Fitting an antibody to a bacterial thiol-disulfide oxidoreductase

A glutamate on a helix, with aspartates close on either side, was the landmark of the site on this target, a bacterial thiol-disulfide oxidoreductase. The binder was an antibody Fv, made of a heavy variable domain (VH) and a light one (VL). Every structure and binding change described here was computed rather than measured.

Target sequence: MYAMKSKIIQLFCLLLLFACQKNDIEVFNGSNTNLTKLEGSWVVINYWADWCAPCIKEIPELNEFAHENKDIFVFTFNFDQLDQEDLAPVANKFNIKVPSLVTHPRDIWGIQTPPAVPATFFINPNGELSLSLFRPQTKDALNDILLDLKQAF

Starting design: VH: QVQLVQSGAEVKKPGSSVKVSCKASGGTSTFYLDHWVRQAPGQGLEYLGYIWGNNGNTNYNEKFKGRVTITADKSTSTAYMELSSLRSEDTAVYYCARDDSSDEDDPRNYWGQGTMVTVSS VL: DVVMTQSPLSLPVTLGQPASISCRSSQSLVDRRGNNKLYWFQQRPGQSPRRLIYKGSNRQSGVPDRFSGSGSGTDFTLKISRVEAEDVGVYYCMQSSKNPRTFGQGTKLEIK

Predicted structure:
């Protein structure tokens, strides 16, 4: 009786501790988060740099794509790995509306750094890389791709 | 151009809490970082933590984790730092400071006038 | 935490003479772009700190050109080419490379 109650109490405490997960993914221009909060949703990650003209031209398309798809997570990631203090002025200059990951995607999902920018990665609701794009995309192209991936999932 | 005005001096008993305000005026930036720093009498500067003005994300010095809460109210352009479970060693001048890095070539740094917090029995 | 070590802690200087303050960090402050995440602040007696130098060597607007910052990686120096009476105060280095941001102990500059 007492040993079973003690084990039930210990299991309940373990479950509570497991449920109290820290927000270890640092985000600029958005709330910090964690893998548990991202799982169950599609995640789109766009790698960019301020010296990358095709990336800069793509930004308005990415902003519109994110605005139209509130049910998924859309992030940018700066290829030069600027911290928030240095990221703020360049994000403002180029009118990036999309939140930026500061924590490196390879540390979150194990994604290999692309050899060039722009690059766009689609991660499925199970946290698995589904598609890698190594060309600038339009909003309409991104929407079509997302629809196809959702249907095949 | 930005002016930071802090709330007035406070005298507190051990075990209580203090909440210091920092009101900003004159700025139009949306991307700024508000810092909280303290200085005990005759001592150096000690970092408490920060809050981003655009999203409210915070980071705290682990020395104060669990005792420091930093918040902001955009509607009043005011940041707050609350320190709980006060001890006599928390007696210090508390400063807010703002980094405005909207222009990479002309970053701005502003400081409030400081708020003396005295913790005594 | 990144430890910031200043020397000297007390610096008596004759008016019109140069002054030099050293700051060492326990780890490199250089980011991937080659920027040093190191800052210098001045605190005059009875006043709030003000930033003099950002990113190792860049002078804030409105700071006299007799102030200069140099160094890279782990070793940084603040120089005042000709000390004036208004330069009396405590000088701090600070790093922003790692959280939490940390200050050096301070260097008190006094006129002999």
């Amino acid at each position: 009786m007492y040993a079973m109650k003690s084990k039930i109490i210990q299991l309940f405490c373990l479950l509570l501790l497991f449920a109290c997960q820290k927000n270890d993914i640092e985000v600029f221009n958005g709330s910090n988060t964690n893998l548990t909060k991202l799982e169950g949703s599609w995640v789109v990650i766009n790698y960019w740099a301020d010296w990358c003209a095709p990336c800069i031209k793509e930004i308005p398309e990415l902003n519109e794509f994110a605005h139209e798809n509130k049910d998924i997570f859309v992030f940018t990631f700066n290829f030069d790995q600027l911290d928030q203090e240095d990221l703020a002025p360049v994000a403002n200059k180029f009118n990036i509306k999309v939140p930026s990951l500061v924590t490196h995607p390879r540390d979150i999902w194990g994604i290999q750094t692309p050899p060039a920018v722009p690059a766009t990665f689609f991660i499925n609701p199970n946290g698995e890389l589904s598609l890698s794009l190594f060309r600038p995309q339009t909003k309409d192209a991104l929407n079509d791709i997302l629809l196809d991936l959702k249907q095949a999932f | 151009q930005v002016q930071l005005v802090q709330s007035g001096a406070e005298v507190k008993k051990p075990g209580s809490s203090v909440k210091v305000s920092c009101k900003a005026s004159g700025g139009t930036s949306t991307f700024y970082l508000d810092h909280w720093v303290r200085q005990a009498p005759g001592q150096g500067l000690e970092y408490l933590g920060y809050i981003w003005g655009n999203n409210g994300n915070t980071n705290y010095n682990e020395k104060f984790k669990g005792r420091v809460t930093i918040t902001a109210d955009k509607s009043t352009s005011t940041a707050y730092m609350e320190l709980s479970s006060l001890r006599s060693e928390d007696t210090a001048v508390y400063y807010c400071a703002r980094d405005d890095s909207s222009d990479e070539d002309d970053p701005r740094n502003y400081w409030g006038q400081g708020t003396m917090v005295t913790v005594s029995s | 935490d990144v430890v910031m070590t200043q020397s000297p802690l007390s610096l008596p200087v004759t008016l019109g003479q140069p002054a030099s303050i050293s700051c060492r960090s326990s780890q490199s402050l250089v980011d991937r772009r080659g920027n040093n995440k190191l800052y210098w602040f001045q605190q005059r007696p009875g006043q709030s700190p003000r930033r003099l130098i950002y990113k190792g060597s860049n002078r804030q607007s409105g700071v006299p050109d007799r102030f200069s910052g140099s160094g890279s990686g782990t070793d940084f120096t603040l120089k005042i080419s000709r000390v004036e009476a208004e330069d009396v105060g405590v000088y701090y280095c600070m790093q922003s490379s790692k959280n939490p941001r940390t200050f050096g102990q301070g260097t008190k500059l006094e006129i002999k």

Numbering ran sequentially along each chain, and binder residues are marked VH or VL. The landmark, target Glu85, initially formed a hydrogen bond with VL Tyr39. Basic VL side chains faced the surrounding aspartates, while VH reached along the helix and across the target loop from Val27 to Asn32. Each step altered the best design so far, the incumbent, and was judged against it.

The first step put proline in place of VH Glu104 and leucine in place of VL Lys37. For binding to the target, the pair was predicted to be detrimental. The glutamate, in CDR-H3, had rested against target Pro89, and the lysine, in CDR-L1, had formed salt bridges with target Asp83, Glu85 and Asp86. The variant could not be placed reliably on the target. Losing a positive charge among acids was a plausible cost, though the proline may have contributed.

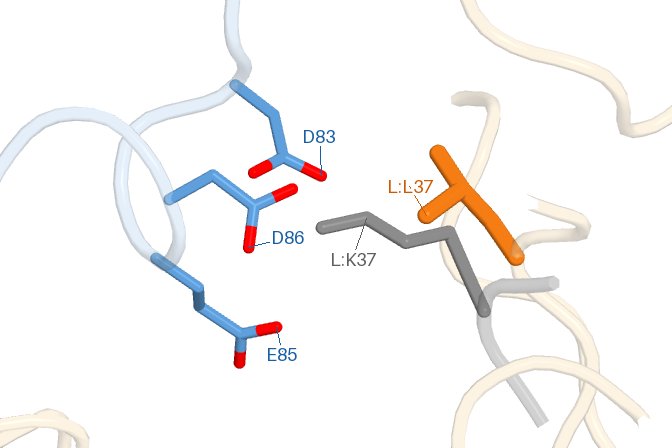
Leucine in place of VL Lys37, with the old side chain gray, the new one orange, and target Asp83, Glu85 and Asp86 blue. Throughout, dashed lines are the polar contacts of just the one model drawn; the description keeps to bonds found in a majority of the models.

Given tryptophan in place of VL Arg33, the second variant was expected to fall short of the incumbent. This CDR-L1 arginine had paired with target Asp50 and Asp80 and lain against target Leu82. No dependable pose emerged, but tryptophan offers bulk without charge and presumably could not make up for the salt bridges.

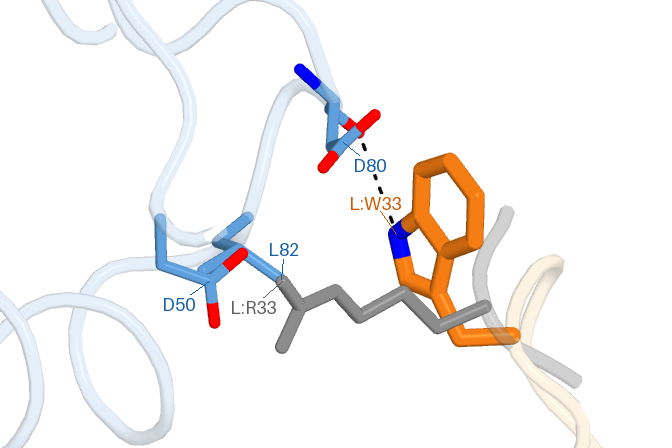
Tryptophan in place of VL Arg33, near target Asp50, Asp80 and Leu82.

The third step combined tyrosine in place of VH Phe31 with arginine in place of VL Lys37, and predicted affinity sank below the incumbent's. The phenylalanine, in CDR-H1, had spanned loop and helix, touching target Phe28, Asn29, Ala88 and Asn92. Both substitutions were conservative, and with the new pose uncertain, the contacts did not explain the loss.

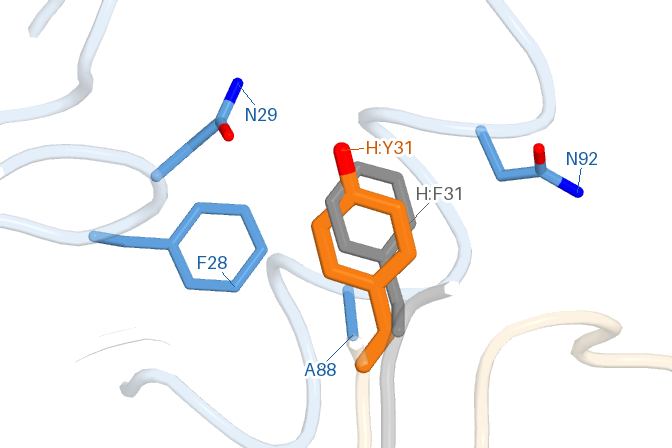
Tyrosine in place of VH Phe31, near target Phe28, Asn29, Ala88 and Asn92.

With histidine in place of VH Ser102 and, again, arginine in place of VL Lys37, the modelled interaction was undermined. The CDR-H3 serine had only grazed target Pro89 and Asn92, and the new contacts could not be established. Arginine had now appeared in two losing variants, hinting that its broad guanidinium group suited the acidic cluster less than lysine's compact amine, although it was never tested alone.

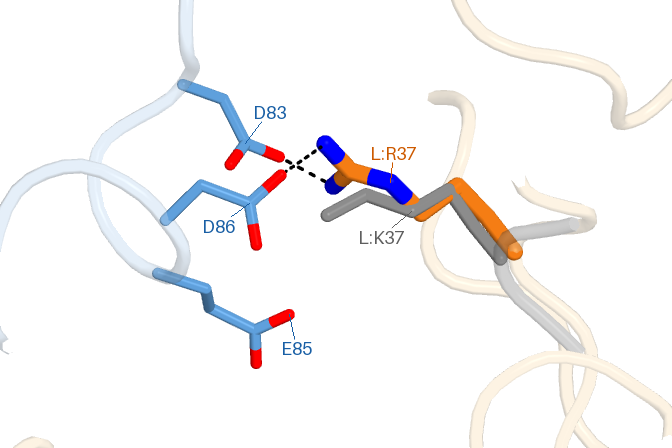
Arginine in place of VL Lys37, near target Asp83, Glu85 and Asp86.

When the fifth step introduced tyrosine in place of VH Phe31 and asparagine in place of VL Lys37, binding was predicted to weaken. Again there was no trustworthy pose. Asparagine can form hydrogen bonds but not salt bridges, so lost charge was a reasonable suspect. The starting design remained the incumbent.

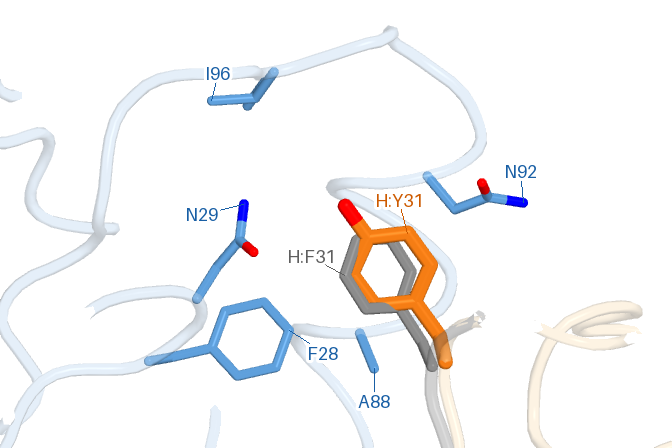
Tyrosine in place of VH Phe31, among target Phe28, Asn29, Ala88, Asn92 and Ile96.

The sixth step paired tyrosine in place of VH Phe31 with proline in place of VH Asp103, a combination computed to be beneficial. The tyrosine kept the ring against target Phe28 and Asn29 and added a hydrogen bond to the latter. Neither residue at VH position 103 held a steady contact, yet its neighbours gained some: VH Ser102 settled against target Asn92, and VH Glu104 formed a salt bridge with target Lys93. Proline restricts the backbone and may have shaped CDR-H3 favorably. The credit could not be divided, but the result suggested that the earlier tyrosine variants had suffered from losing VL Lys37. Both substitutions were carried forward.

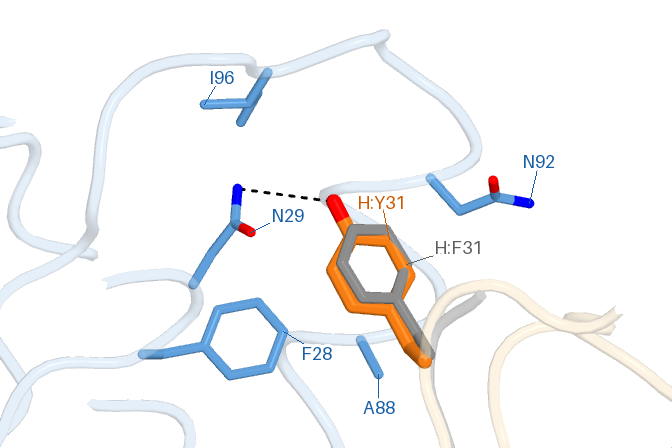
Tyrosine in place of VH Phe31, shown with target Phe28, Asn29, Ala88, Asn92 and Ile96.

Given threonine in place of VH Ser102 and aspartate in place of VL Tyr39, the seventh variant was expected to fall far short of the new incumbent. The serine had touched target Asn92, and the CDR-L1 tyrosine had hydrogen-bonded to target Glu85. The variant's pose was unresolved. Another carboxylate near that glutamate could have been repelled, while threonine's extra methyl could have crowded the helix.

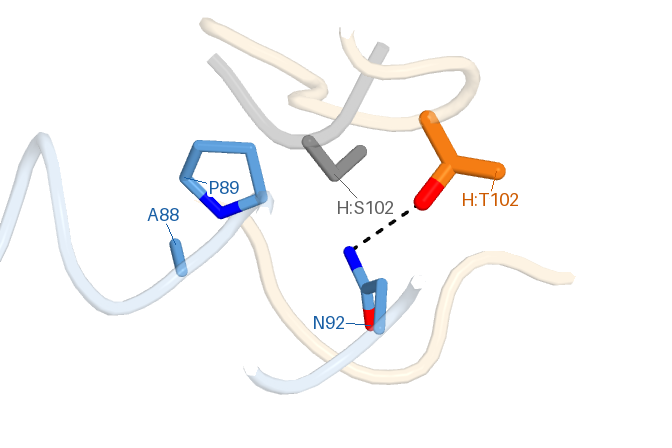
Threonine in place of VH Ser102, near target Ala88, Pro89 and Asn92.

The eighth step put histidine in place of VH Asn55 and tyrosine in place of VH Asn57, and predicted affinity dropped far below the incumbent's. Both CDR-H2 asparagines had hydrogen-bonded to the backbone of target Gly30, and VH Asn57 also to the backbone of target Val27 and Asn32 and to the latter's side chain. Such bonds demand precise geometry, which larger rings probably could not reproduce, though no reliable pose was available to confirm it.

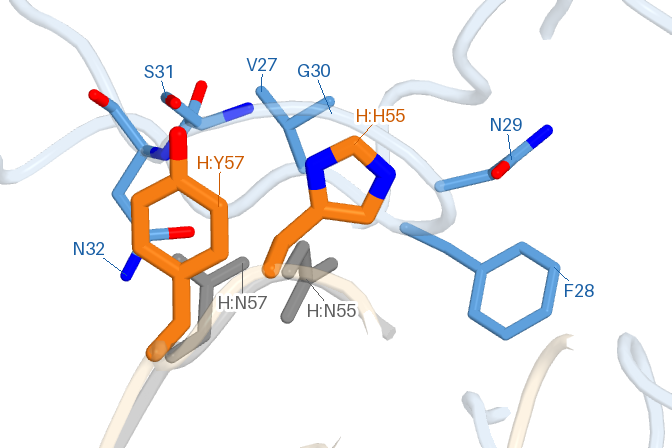
Tyrosine in place of VH Asn57 and histidine in place of VH Asn55, laid onto the earlier design's pose beside target Val27 through Asn32.

With leucine in place of VH Gly53 and glutamine in place of VH Asn54, also in CDR-H2, the modelled interaction was reinforced. In the incumbent, the asparagine had only brushed target Asn29. Glutamine, longer by one methylene, lay against it and formed a hydrogen bond. VH position 53 had no lasting contact before or after, so any help from leucine was probably indirect, perhaps through a less flexible loop. This variant became the incumbent.

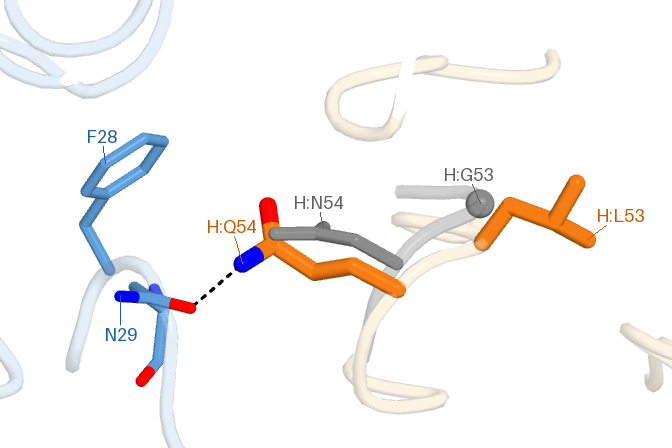
Glutamine in place of VH Asn54 and leucine in place of VH Gly53, near target Phe28 and Asn29.

When the tenth step introduced tyrosine in place of VH Ser102, binding was predicted to weaken. The ring retained contact with target Asn92 and reached target Pro89. VH Ser101 also met that proline, and VH Trp52 gained contact with target Glu85 and Ala88. These additions did not explain the loss, although the histidine and threonine variants were likewise consistent with a preference for a small residue here.

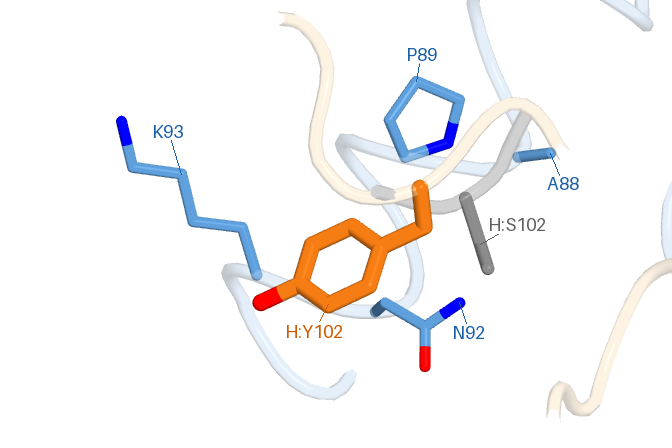
Tyrosine in place of VH Ser102, near target Ala88, Pro89, Asn92 and Lys93.

Alanine in place of VL Lys37, the eleventh step, was computed to be detrimental. The salt bridges to target Asp83, Glu85 and Asp86 gave way to simple contact with the first of these, and the binder shifted. VH Leu33 gained contact with the helix, but VH Tyr31 left target Phe28 and Ala88 for Pro89, and VH Trp52 lost its hydrogen bond to target Gln84. This step isolated the lysine and suggested that it helped position the whole Fv.

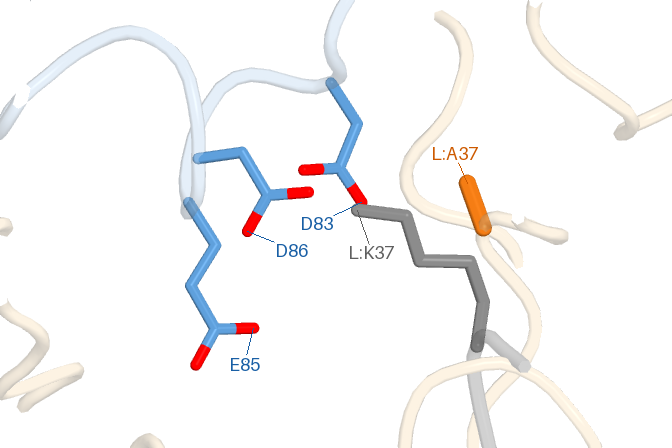
Alanine in place of VL Lys37, near target Asp83, Glu85 and Asp86.

Given valine in place of VH Ser101, the twelfth variant was expected to surpass the incumbent. The CDR-H3 serine had lain against target Glu85. Valine met target Ala88 instead, while VH Trp52 took up contact with the glutamate. A small hydrophobic side chain probably suited the alanine's methyl group better than a hydroxyl did. The valine was kept.

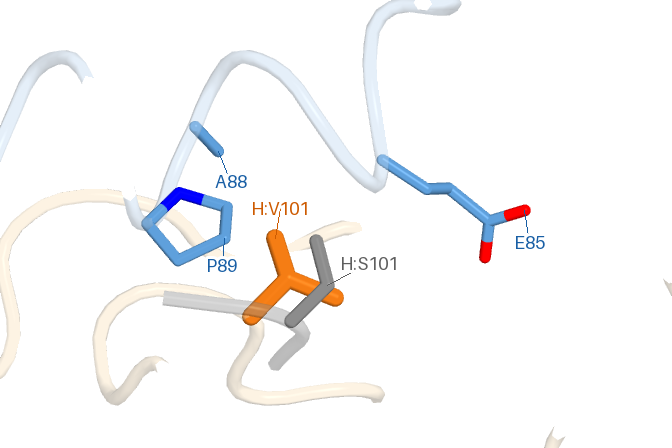
Valine in place of VH Ser101, near target Glu85, Ala88 and Pro89.

The thirteenth step put glycine in place of VL Ser96, in CDR-L3, and predicted affinity stayed about level with the incumbent's. Target Glu85 lost its hydrogen bond to the serine and its salt bridge to VL Arg101, but gained a hydrogen bond to VL Tyr39 and a salt bridge to VL Lys37. The exchange of partners apparently compensated. The incumbent retained its serine.

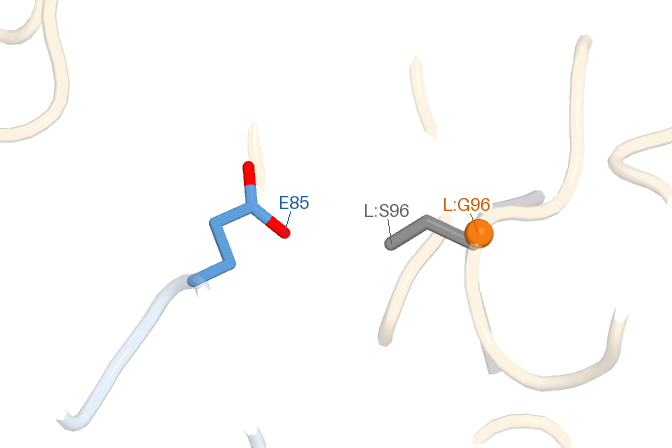
Glycine in place of VL Ser96, near target Glu85.

With proline in place of VH Tyr50, the modelled interaction was undermined. The tyrosine had made only glancing contact with target Glu26 and Gln84, and proline made none that persisted. Further along CDR-H2, VH Asn57 lost touch with target Ser31, suggesting that proline had disturbed the support for that loop.

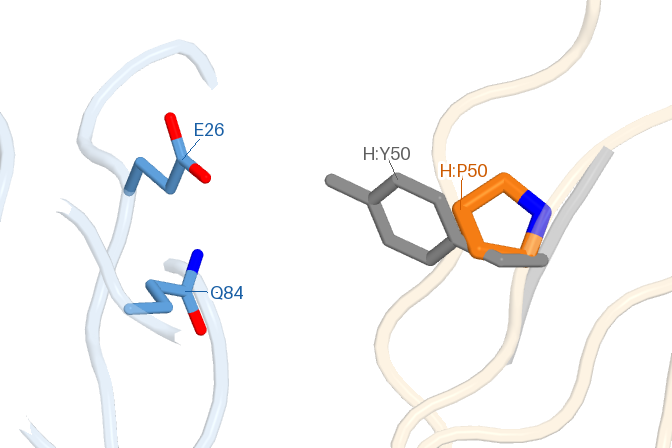
Proline in place of VH Tyr50, near target Glu26 and Gln84.

When the fifteenth step introduced leucine in place of VH Asp34 and asparagine in place of VH Gln54, binding was predicted to weaken greatly. The shorter amide lost the hydrogen bond to target Asn29 and scarcely reached it. VH Val101 gained contact with target Pro89, but VH Glu104 lost its salt bridge to target Lys93. VH position 34, in CDR-H1, had no steady target contact in either form, yet leucine might have altered the binder internally, so the loss could not be assigned to asparagine alone.

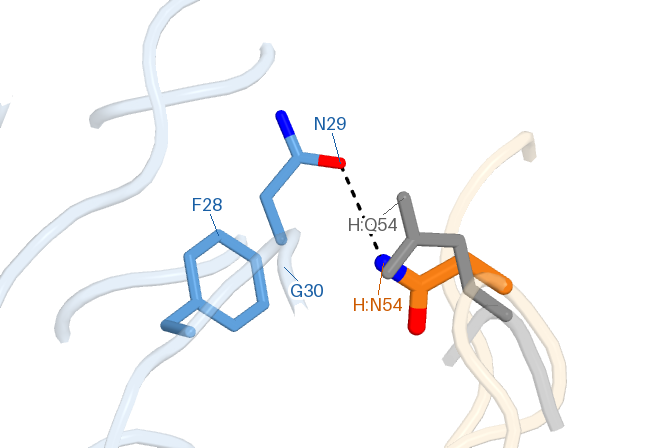
Asparagine in place of VH Gln54, near target Phe28, Asn29 and Gly30.

The best design overall came from the twelfth step and was predicted to bind far better than the start, with a confidently modelled interface. It carried VH Tyr31, Leu53, Gln54, Val101 and Pro103, with VL unchanged.

Final design: VH: QVQLVQSGAEVKKPGSSVKVSCKASGGTSTYYLDHWVRQAPGQGLEYLGYIWLQNGNTNYNEKFKGRVTITADKSTSTAYMELSSLRSEDTAVYYCARDDVSPEDDPRNYWGQGTMVTVSS VL: DVVMTQSPLSLPVTLGQPASISCRSSQSLVDRRGNNKLYWFQQRPGQSPRRLIYKGSNRQSGVPDRFSGSGSGTDFTLKISRVEAEDVGVYYCMQSSKNPRTFGQGTKLEIK

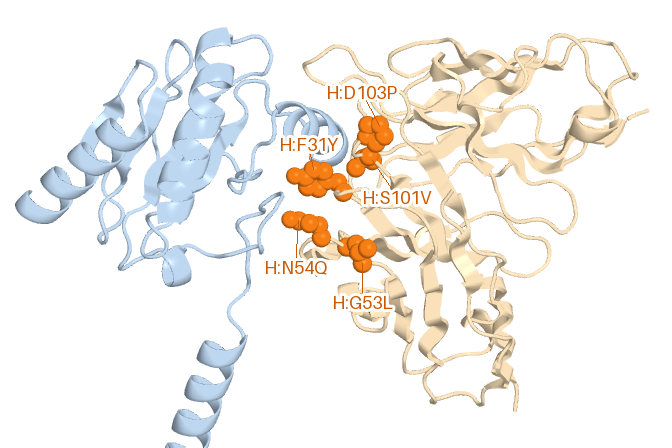
The final complex, with the target pale blue, the binder pale orange, and side chains that differ from the start as orange spheres.

The predictions favored positive charge opposite the target's acids: VL Arg33 at target Asp50 and Asp80, VL Lys37 at target Asp83 and Asp86, and the untested VL Lys55 also at target Asp86. Target Glu85 appeared to accept alternative basic and hydroxyl partners. Along the target loop, the favored side chains were amides, with glutamine at VH position 54 and asparagines at 55 and 57. Aromatic VH Tyr31 and Trp52 linked loop to helix, while CDR-H3 did best with a compact hydrophobic residue at 101, serine at 102, proline at 103 and glutamate at 104 facing target Lys93.

The predictions disfavored removing the charge of VL Arg33 or Lys37, enlarging VH Ser102, and placing proline at VH position 50. On the less certain evidence of paired substitutions, they also argued against an acid at VL position 39, rings at VH positions 55 and 57, and leucine at VH position 34 combined with a shorter amide at 54.